Researcher: The target is a bacterial PadR family transcriptional regulator, with this sequence: MDKPQAIPSDELGKWEIQVRKGGLGLAVLAILWPHRLYGLEILRRLESDAGLSIPEGTIYPLLSRMKAEGLVDSEWVEADAGHPRKYYRLTDPGRAQVRQMAKSWRAFAQGLERLLAPIDSIGDKT

The starting binder is a nanobody, numbered sequentially along its chain: EVQLVESGGGLVQAGGSLRLFCAASGFIFSNYLMAWLRQAPGKRREWVALIENEDDTAYAKSVKDRFTISRDNAKNTVSLQMNSLKPEDTAIYFCAKSKRRWEARFDSWGQGTQVTVSS

The predicted pose of the binder on its target:
């Protein structure tokens, strides 16, 4: 039965998942600037630098799509331990794309911050 | 059950060539990274070459430009063309399947095929 009020923690968690999904593409491209990283490094940095905990089953299809779109490239690199790792890096088109996405994000974020500003000012007198 | 069967090994003179084959079954072949590993007497098993697809290959420094890995997803086979062979290439060669599609960590291999390069 649908109640007028949802359980706050569950609904907030669902909303947070959607926000993370919306930002994931920009976050992955941004974390590769100016780095060359393998998949587990990308996951670790997304978590440590941006608080994004992303499953391997999500990140690798995304990276594959970005490579098909020409935004990232990849190569197998021999590690000192003898096991190669697949590293990803931005292409020149990928660098251009992340610049445009960053501009769009900043404009969106400024607009949202203007809408959020009154919320910090509680004026409920009733 | 995962099965990997290597063949094509043998005795060859230094400077010669040899082609190894691997028949794979028991898994969705096209979904996995495939590799050749080798183990020489008294040494640890080491990777030699890996292939994700025709455009995504890698080679150990010691075999680069001499060895070529290829795969046939229709026949579920992996091959290793070995040219300009050296005595230090003498080893048992193993065909290996990755644990995951995107990670060069190998959890299954066959019984191997002996390659012996005489000076």
């Amino acid at each position: 039965m649908d109640k007028p009020q949802a359980i706050p923690s569950d609904e907030l968690g669902k909303w947070e998942i959607q926000v993370r999904k919306g930002g994931l593409g920009l976050a992955v491209l941004a974390i590769l600037w100016p780095h060359r990283l393998y998949g587990l490094e990308i996951l670790r940095r997304l978590e440590s630098d941006a608080g994004l905990s992303i499953p391997e089953g999500t990140i690798y299809p995304l990276l594959s799509r970005m490579k098909a779109e020409g935004l990232v490239d990849s190569e197998w690199v021999e590690a000192d331990a003898g096991h190669p790792r697949k590293y990803y890096r931005l292409t020149d088109p990928g660098r251009a794309q992340v610049r445009q996405m960053a501009k769009s994000w900043r404009a969106f974020a400024q607009g949202l911050e203007r809408l959020l500003a009154p919320i910090d000012s509680i004026g409920d007198k009733t | 059950e995962v099965q990997l069967v290597e063949s094509g090994g043998g005795l060859v003179q230094a400077g010669g060539s040899l082609r190894l084959f691997c028949a794979a079954s028991g898994f969705i072949f096209s979904n996995y990274l495939m590799a050749w590993l080798r183990q020489a007497p008294g040494k640890r098993r080491e990777w030699v070459a890996l292939i994700e697809n025709e455009d995504d290959t890698a080679y150990a420094k010691s075999v680069k430009d001499r060895f070529t890995i290829s795969r046939d997803n229709a026949k579920n086979t992996v091959s290793l063309q070995m040219n300009s062979l050296k005595p230090e290439d003498t080893a048992i060669y193993f065909c290996a399947k990755s644990k995951r599609r995107w990670e060069a960590r190998f959890d299954s291999w066959g019984q191997g095929t002996q390659v012996t390069v005489s000076s």

How does it sit?

Modeller: All structures and binding outcomes here are computed predictions, not measurements. The binder's L33, L50, A58 and A104 gather around target W76, while its W47, L50 and A104 meet target P84. In CDR2, E52 forms a salt bridge with target K86, and D56 with target K67 and K86. In CDR3, R100 pairs with target E56, and W102 lies against target E56 and Y60.

Researcher: Would I regret ordering L50F, D56R and W102I? They alter the binder's contacts with target W76 and P84, the two lysines, and E56 and Y60, respectively.

Modeller: Probably; predicted binding gets far worse. No reliable pose emerges, so there are no new contacts to read. Arginine facing two lysines suggests repulsion, though either other mutation could contribute.

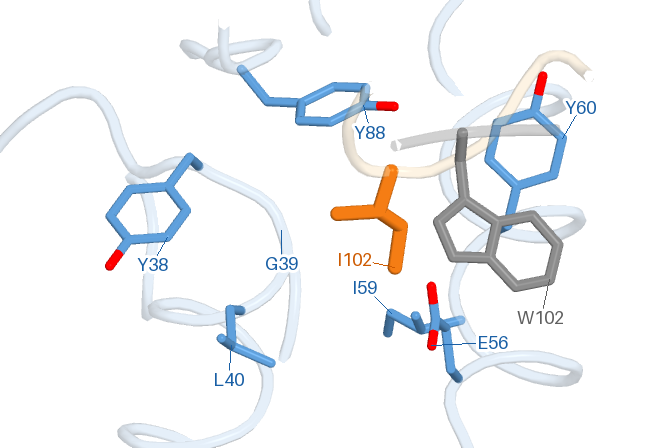
W102I near target E56, Y60 and Y88, with the old side chain gray, the new one orange and target residues blue. In every panel, a dashed line is a polar contact in that particular model; the text follows the consensus of the predictions, so the two can differ.

Researcher: Does it bind better with L50G, D56K and R100H? L50 covers target W76 and P84, D56 pairs with the target lysines, and R100 with target E56.

Modeller: No, it is predicted to be far worse, again without a trustworthy placement. Glycine removes a hydrophobic side chain, and lysine puts positive charge beside positive charge; both are plausible costs.

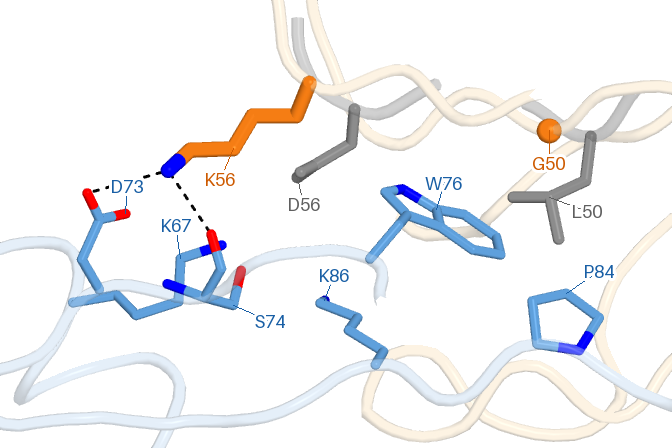
D56K and L50G with target K67, W76, P84 and K86.

Researcher: What's your best estimate for E52D, R101N and A104P? E52 pairs with target K86, R101 has no stable partner, and A104 touches target W76 and P84, its backbone hydrogen-bonding to target H83.

Modeller: They strengthen binding, by this estimate, and this variant becomes the parent sequence. D52 keeps the salt bridge and adds packing and a hydrogen bond to target W76. P104 rests on target W76 and H83, while N101 stays free. Binder E54 gains target S64 and K67, although binder W47 loses a hydrogen bond and R100 its salt bridge. The shorter acid may let CDR2 settle more closely, but its contribution isn't isolated.

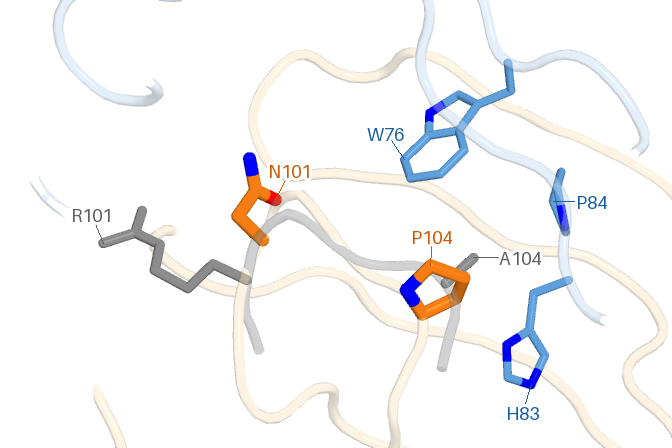
A104P and R101N, with target W76, H83 and P84.

Researcher: Give me a call on N31D, at a CDR1 position with no lasting target contact: keep, cut, or indifferent?

Modeller: Indifferent; predicted binding is flat. The aspartate finds no partner either, probably lying too far away for its charge to matter. The parent sequence retains N31.

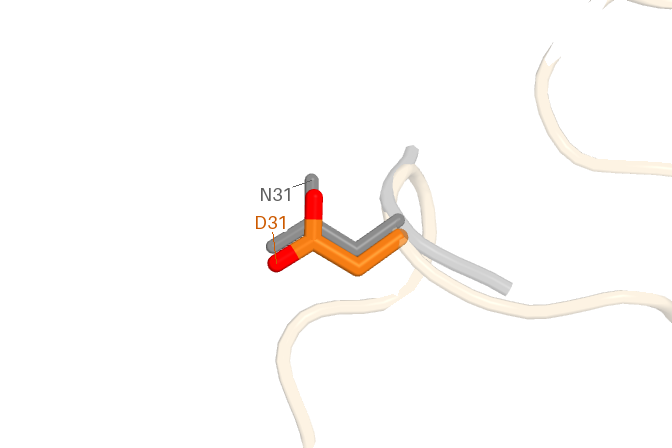
N31D, with no target residue close enough to draw.

Researcher: What are E54Y, N101M and W102V likely to do? E54 engages target S64, K67 and K86, N101 is free, and W102 hydrogen-bonds to target E56 and leans on Y60.

Modeller: Likely diminish binding greatly, in the prediction. The pose shifts: V102 reaches target G39, Y60, K86 and Y88, and M101 meets target Y60, but Y54 only touches target S64. Losing E54's salt bridges, along with binder D52's hold on target W76, may outweigh the new packing.

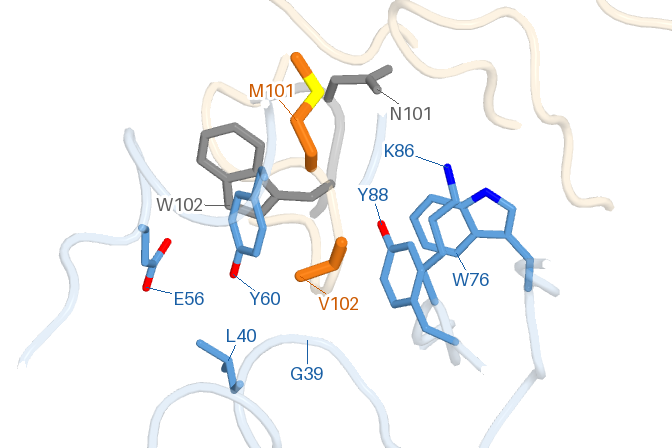
W102V and N101M among target G39, Y60, K86 and Y88.

Researcher: Are L50M, D52E and P104A mutations I'd regret? All three old residues touch target W76; they also meet target P84, K86 and H83, respectively.

Modeller: Probably; computed binding gets worse. M50 keeps leucine's partners, but E52 and A104 no longer pack against target W76, though E52 still hydrogen-bonds to it. Binder E54 loses target S64 and K67. Two mutations restore starting residues, which suggests that D52, P104 or both contributed to the earlier gain.

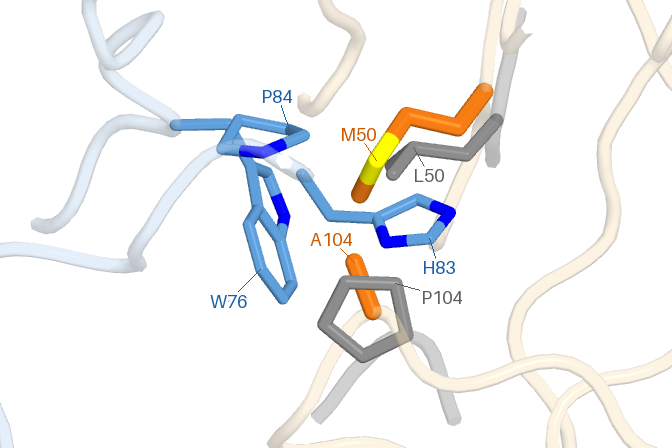
P104A and L50M beside target W76, H83 and P84.

Researcher: Is binding better with D52L, W102F and P104A? D52 holds target W76 and K86, W102 target E56 and Y60, and P104 target W76 and H83.

Modeller: No, worse, as modelled. In a shifted pose, L52 meets target Y60, F102 contacts target G39, I59, Y60 and L63, and A104 sits on target P84. Leucine cannot replace aspartate's salt bridge, and binder E54 again loses target S64 and K67, so weakened polar anchoring is a likely cause.

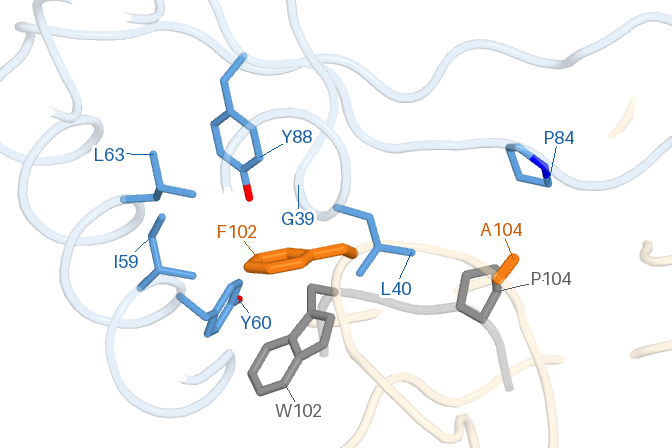
W102F and P104A with target I59, Y60, L63 and P84.

Researcher: Would you estimate that R100S strengthens, weakens or preserves binding? In this parent sequence, R100 only grazes target E56.

Modeller: Preserves it, by this estimate, so R100 stays. Serine makes no lasting contact. Binder W102 loses its hydrogen bond to target E56, but binder E103 also stops crowding that like charge, and the effects may cancel.

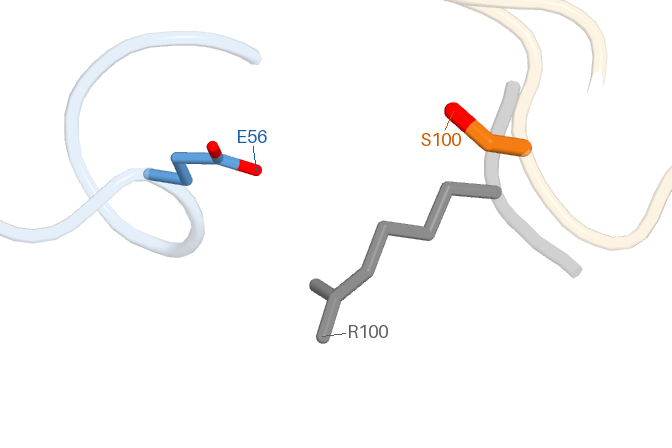
R100S near target E56.

Researcher: Keep or cut L50M, E54T and P104L? L50 and P104 flank target W76, while E54 bonds to target S64 and bridges both target lysines.

Modeller: Cut; predicted binding worsens. M50 and L104 both cover target W76 and P84. T54 hydrogen-bonds to the lysines, but a neutral hydroxyl probably complements them less well than a carboxylate does.

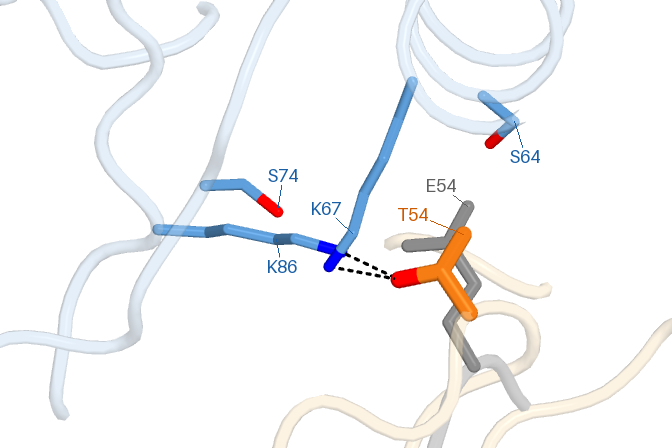
E54T among target S64, K67, S74 and K86.

Researcher: What should I expect from N53D, A58L and W102L? N53 has no regular partner, A58 touches target W76 and P84, and W102 meets target E56 and Y60.

Modeller: They likely enhance binding, and on that prediction this becomes the parent sequence. D53 hydrogen-bonds to target Y60 and rests against it. L58 spans target W76, V77, E78 and P84, while L102 fits against target G39, E56, Y60 and Y88. Binder W47 regains its hydrogen bond to the backbone of target G82. Fuller hydrophobic coverage and the new polar contact could each help; none can take sole credit.

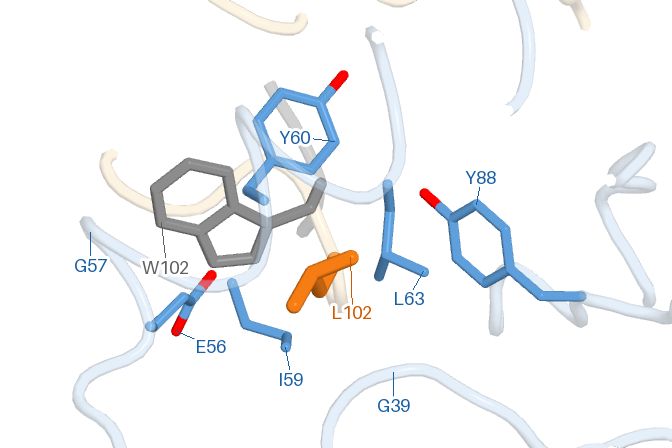
W102L among target G39, E56, Y60 and Y88.

Researcher: Would I regret R100S in this background? R100 now lies against target E56 and forms a salt bridge with it.

Modeller: No, it improves predicted binding and is carried forward. S100 hydrogen-bonds to target E56, binder R105 takes over the salt bridge, and binder L102 gains a backbone-to-backbone hydrogen bond with target K86. The smaller residue may let CDR3 settle. Since the same mutation was neutral earlier, its benefit appears to depend on the surrounding sequence.

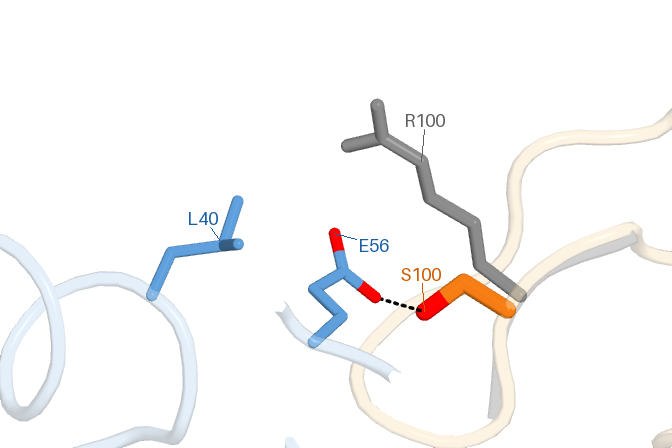
R100S with target L40 and E56.

Researcher: Does it bind better with L50D, D52L and L102V? L50 covers target W76 and P84, D52 holds target W76 and K86, and L102 occupies the patch around target Y60 and Y88.

Modeller: No, far worse by prediction, with no dependable pose to inspect. Placing a charge against hydrophobic rings while removing the acid beside target K86 plausibly mismatches both surfaces.

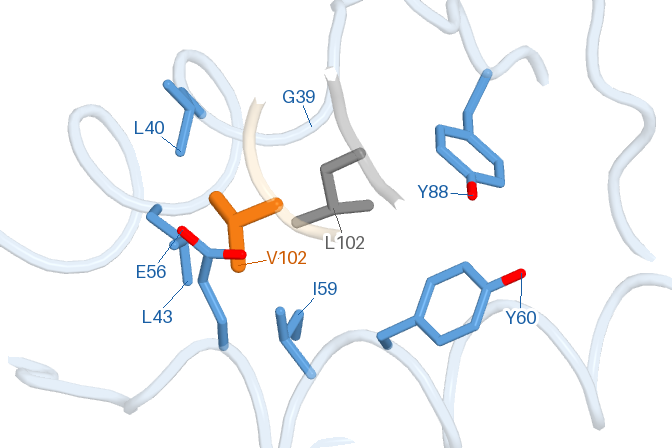
L102V laid onto the earlier design's pose, near target G39, Y60 and Y88.

Researcher: Could you estimate the effect of D52L, E103D and P104A? D52 bonds to target W76 and K86, E103 touches target L40 and pairs with target R85, and P104 covers target W76 and P84.

Modeller: They weaken binding greatly, by this estimate. L52 touches target Y60, W76 and K86 without polar bonds. D103 keeps only target L40, perhaps being too short for the salt bridge, and A104 keeps only target P84. Binder E54 also loses target S64 and K67, so several losses probably add up.

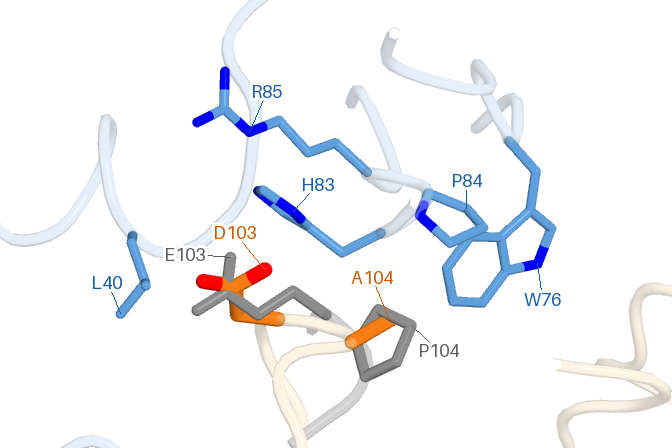
E103D and P104A with target L40, W76, P84 and R85.

Researcher: What's your call on Y59R, N101D and P104L? Binder Y59 just brushes target E78, N101 now rests on target Y60, and P104 on target W76 and P84.

Modeller: Cut; modelled binding worsens. R59 and D101 keep much the same contacts, but L104 loses target W76. Binder L102 gives up target Y88 and its backbone bond to target K86. Proline's rigidity may help hold this loop in shape.

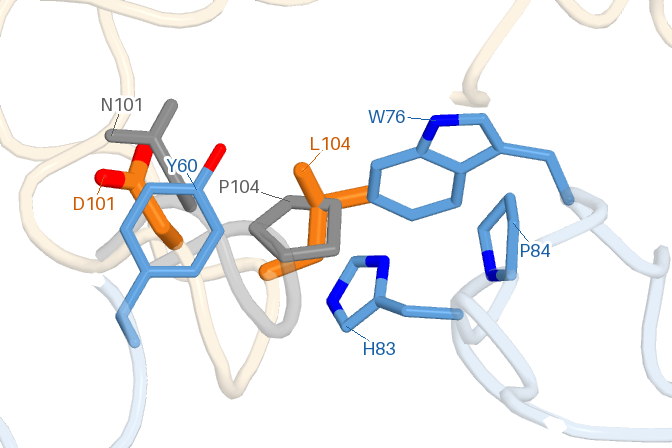
P104L and N101D with target Y60, W76, H83 and P84.

Researcher: What are D52K, D53N and N101D likely to do? D52 engages target W76 and K86, and both D53 and N101 contact target Y60.

Modeller: They are expected to diminish binding sharply. K52 and D101 touch only target Y60, N53 has no stable contact, and binder E54 loses both salt bridges. Reversing a charge near target K86 probably unsettles CDR2.

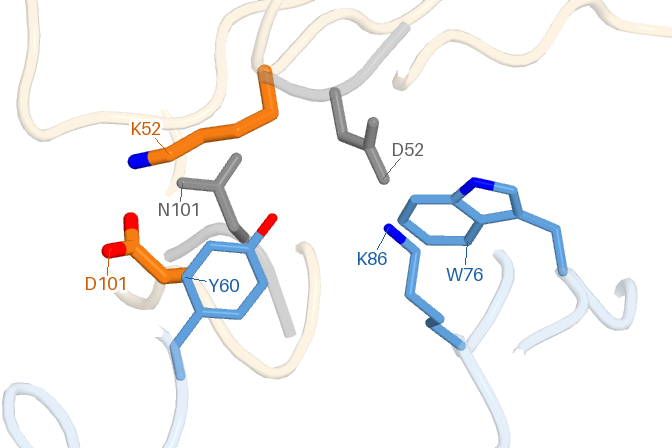
D52K and N101D near target Y60, W76 and K86.

Researcher: Is D52Q alone something I'd regret ordering? It replaces the aspartate that bonds to target W76 and K86.

Modeller: Probably; predicted binding gets far worse. Q52 leaves both partners and hydrogen-bonds to target Y60 instead. Binder E54 loses target S64 and K67, and binder W47 its bond to target G82. This isolates position 52: hydrogen-bonding ability alone seems insufficient, and charge and short reach probably both matter.

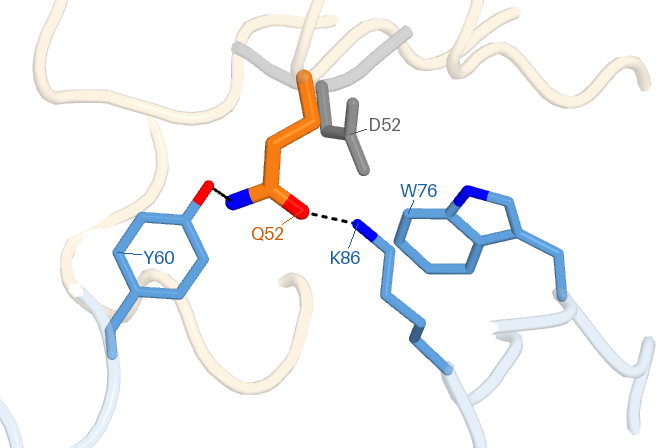
D52Q with target Y60, W76 and K86.

Researcher: Do D52V, P104Y and R105D give better binding? D52 holds target W76 and K86, P104 covers target W76 and P84, and R105 pairs with target E56.

Modeller: No, far worse, as computed. V52 touches target Y60 and W76, Y104 meets target W76, P84 and R85, and D105 has no steady partner. Two salt bridges disappear, and the extra packing apparently cannot compensate.

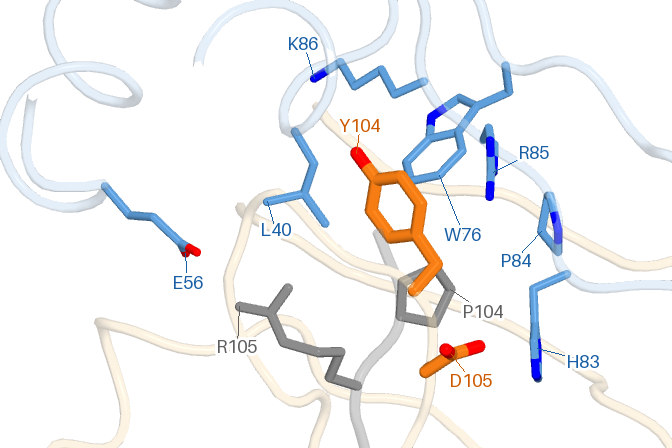
P104Y and R105D with target E56, W76, P84 and R85.

Researcher: What's your estimate for D52L, L58Q and N101E? D52 bonds to target W76 and K86, L58 spans target W76, E78 and P84, and N101 touches target Y60.

Modeller: Much weaker binding, by this estimate. L52 and E101 touch only target Y60, and Q58 retains only target W76. Given D52Q, losing the aspartate could be enough, though reduced hydrophobic cover at position 58 may add to it.

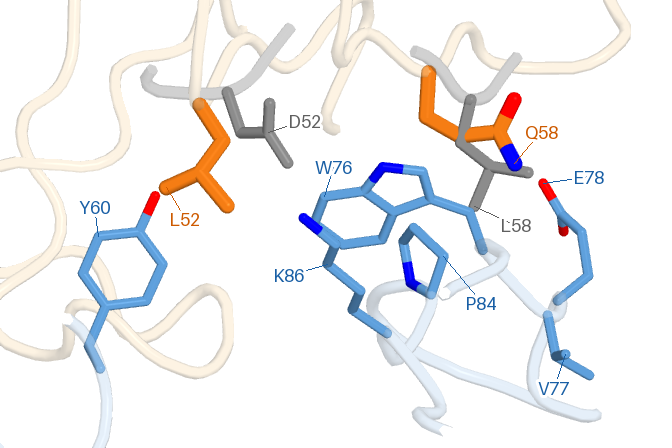
L58Q and D52L with target Y60, W76, E78, P84 and K86.

Researcher: Which design comes out best overall?

Modeller: The variant carrying E52D, N53D, A58L, R100S, R101N, W102L and A104P, which is predicted to bind far better than the start, with a confidently modelled interface. Its sequence is: EVQLVESGGGLVQAGGSLRLFCAASGFIFSNYLMAWLRQAPGKRREWVALIDDEDDTLYAKSVKDRFTISRDNAKNTVSLQMNSLKPEDTAIYFCAKSKSNLEPRFDSWGQGTQVTVSS

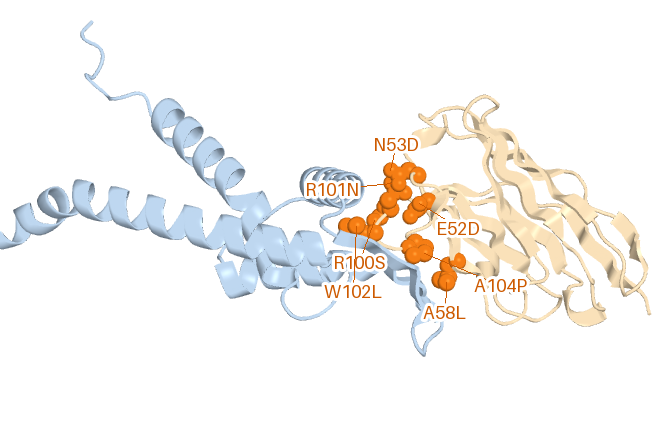
The whole final complex, with the target pale blue, the binder pale orange and side chains that differ from the start as orange spheres.

Researcher: What does this target want from a binder?

Modeller: The predictions favor an acidic CDR2. The clearest case is aspartate at binder position 52, joining target W76 and K86. Binder E54 and D56 pair with target K67 and K86, and binder D53 bonds to target Y60.

Around target W76 and P84, they favor hydrophobic cover from binder L33, W47, L50, L58 and P104. In CDR3, they favor L102 against target Y60 and Y88, E103 beside target R85, and a small S100 sharing target E56 with binder R105. Most of these preferences come from combined mutations, so they are less certain individually, and serine helps only in the later background.

They argue against positive charge facing the target lysines, neutral replacements for binder D52 or E54, polar residues in the hydrophobic cover, and giving up binder P104. Extra packing does not rescue any variant here that sacrifices those CDR2 salt bridges.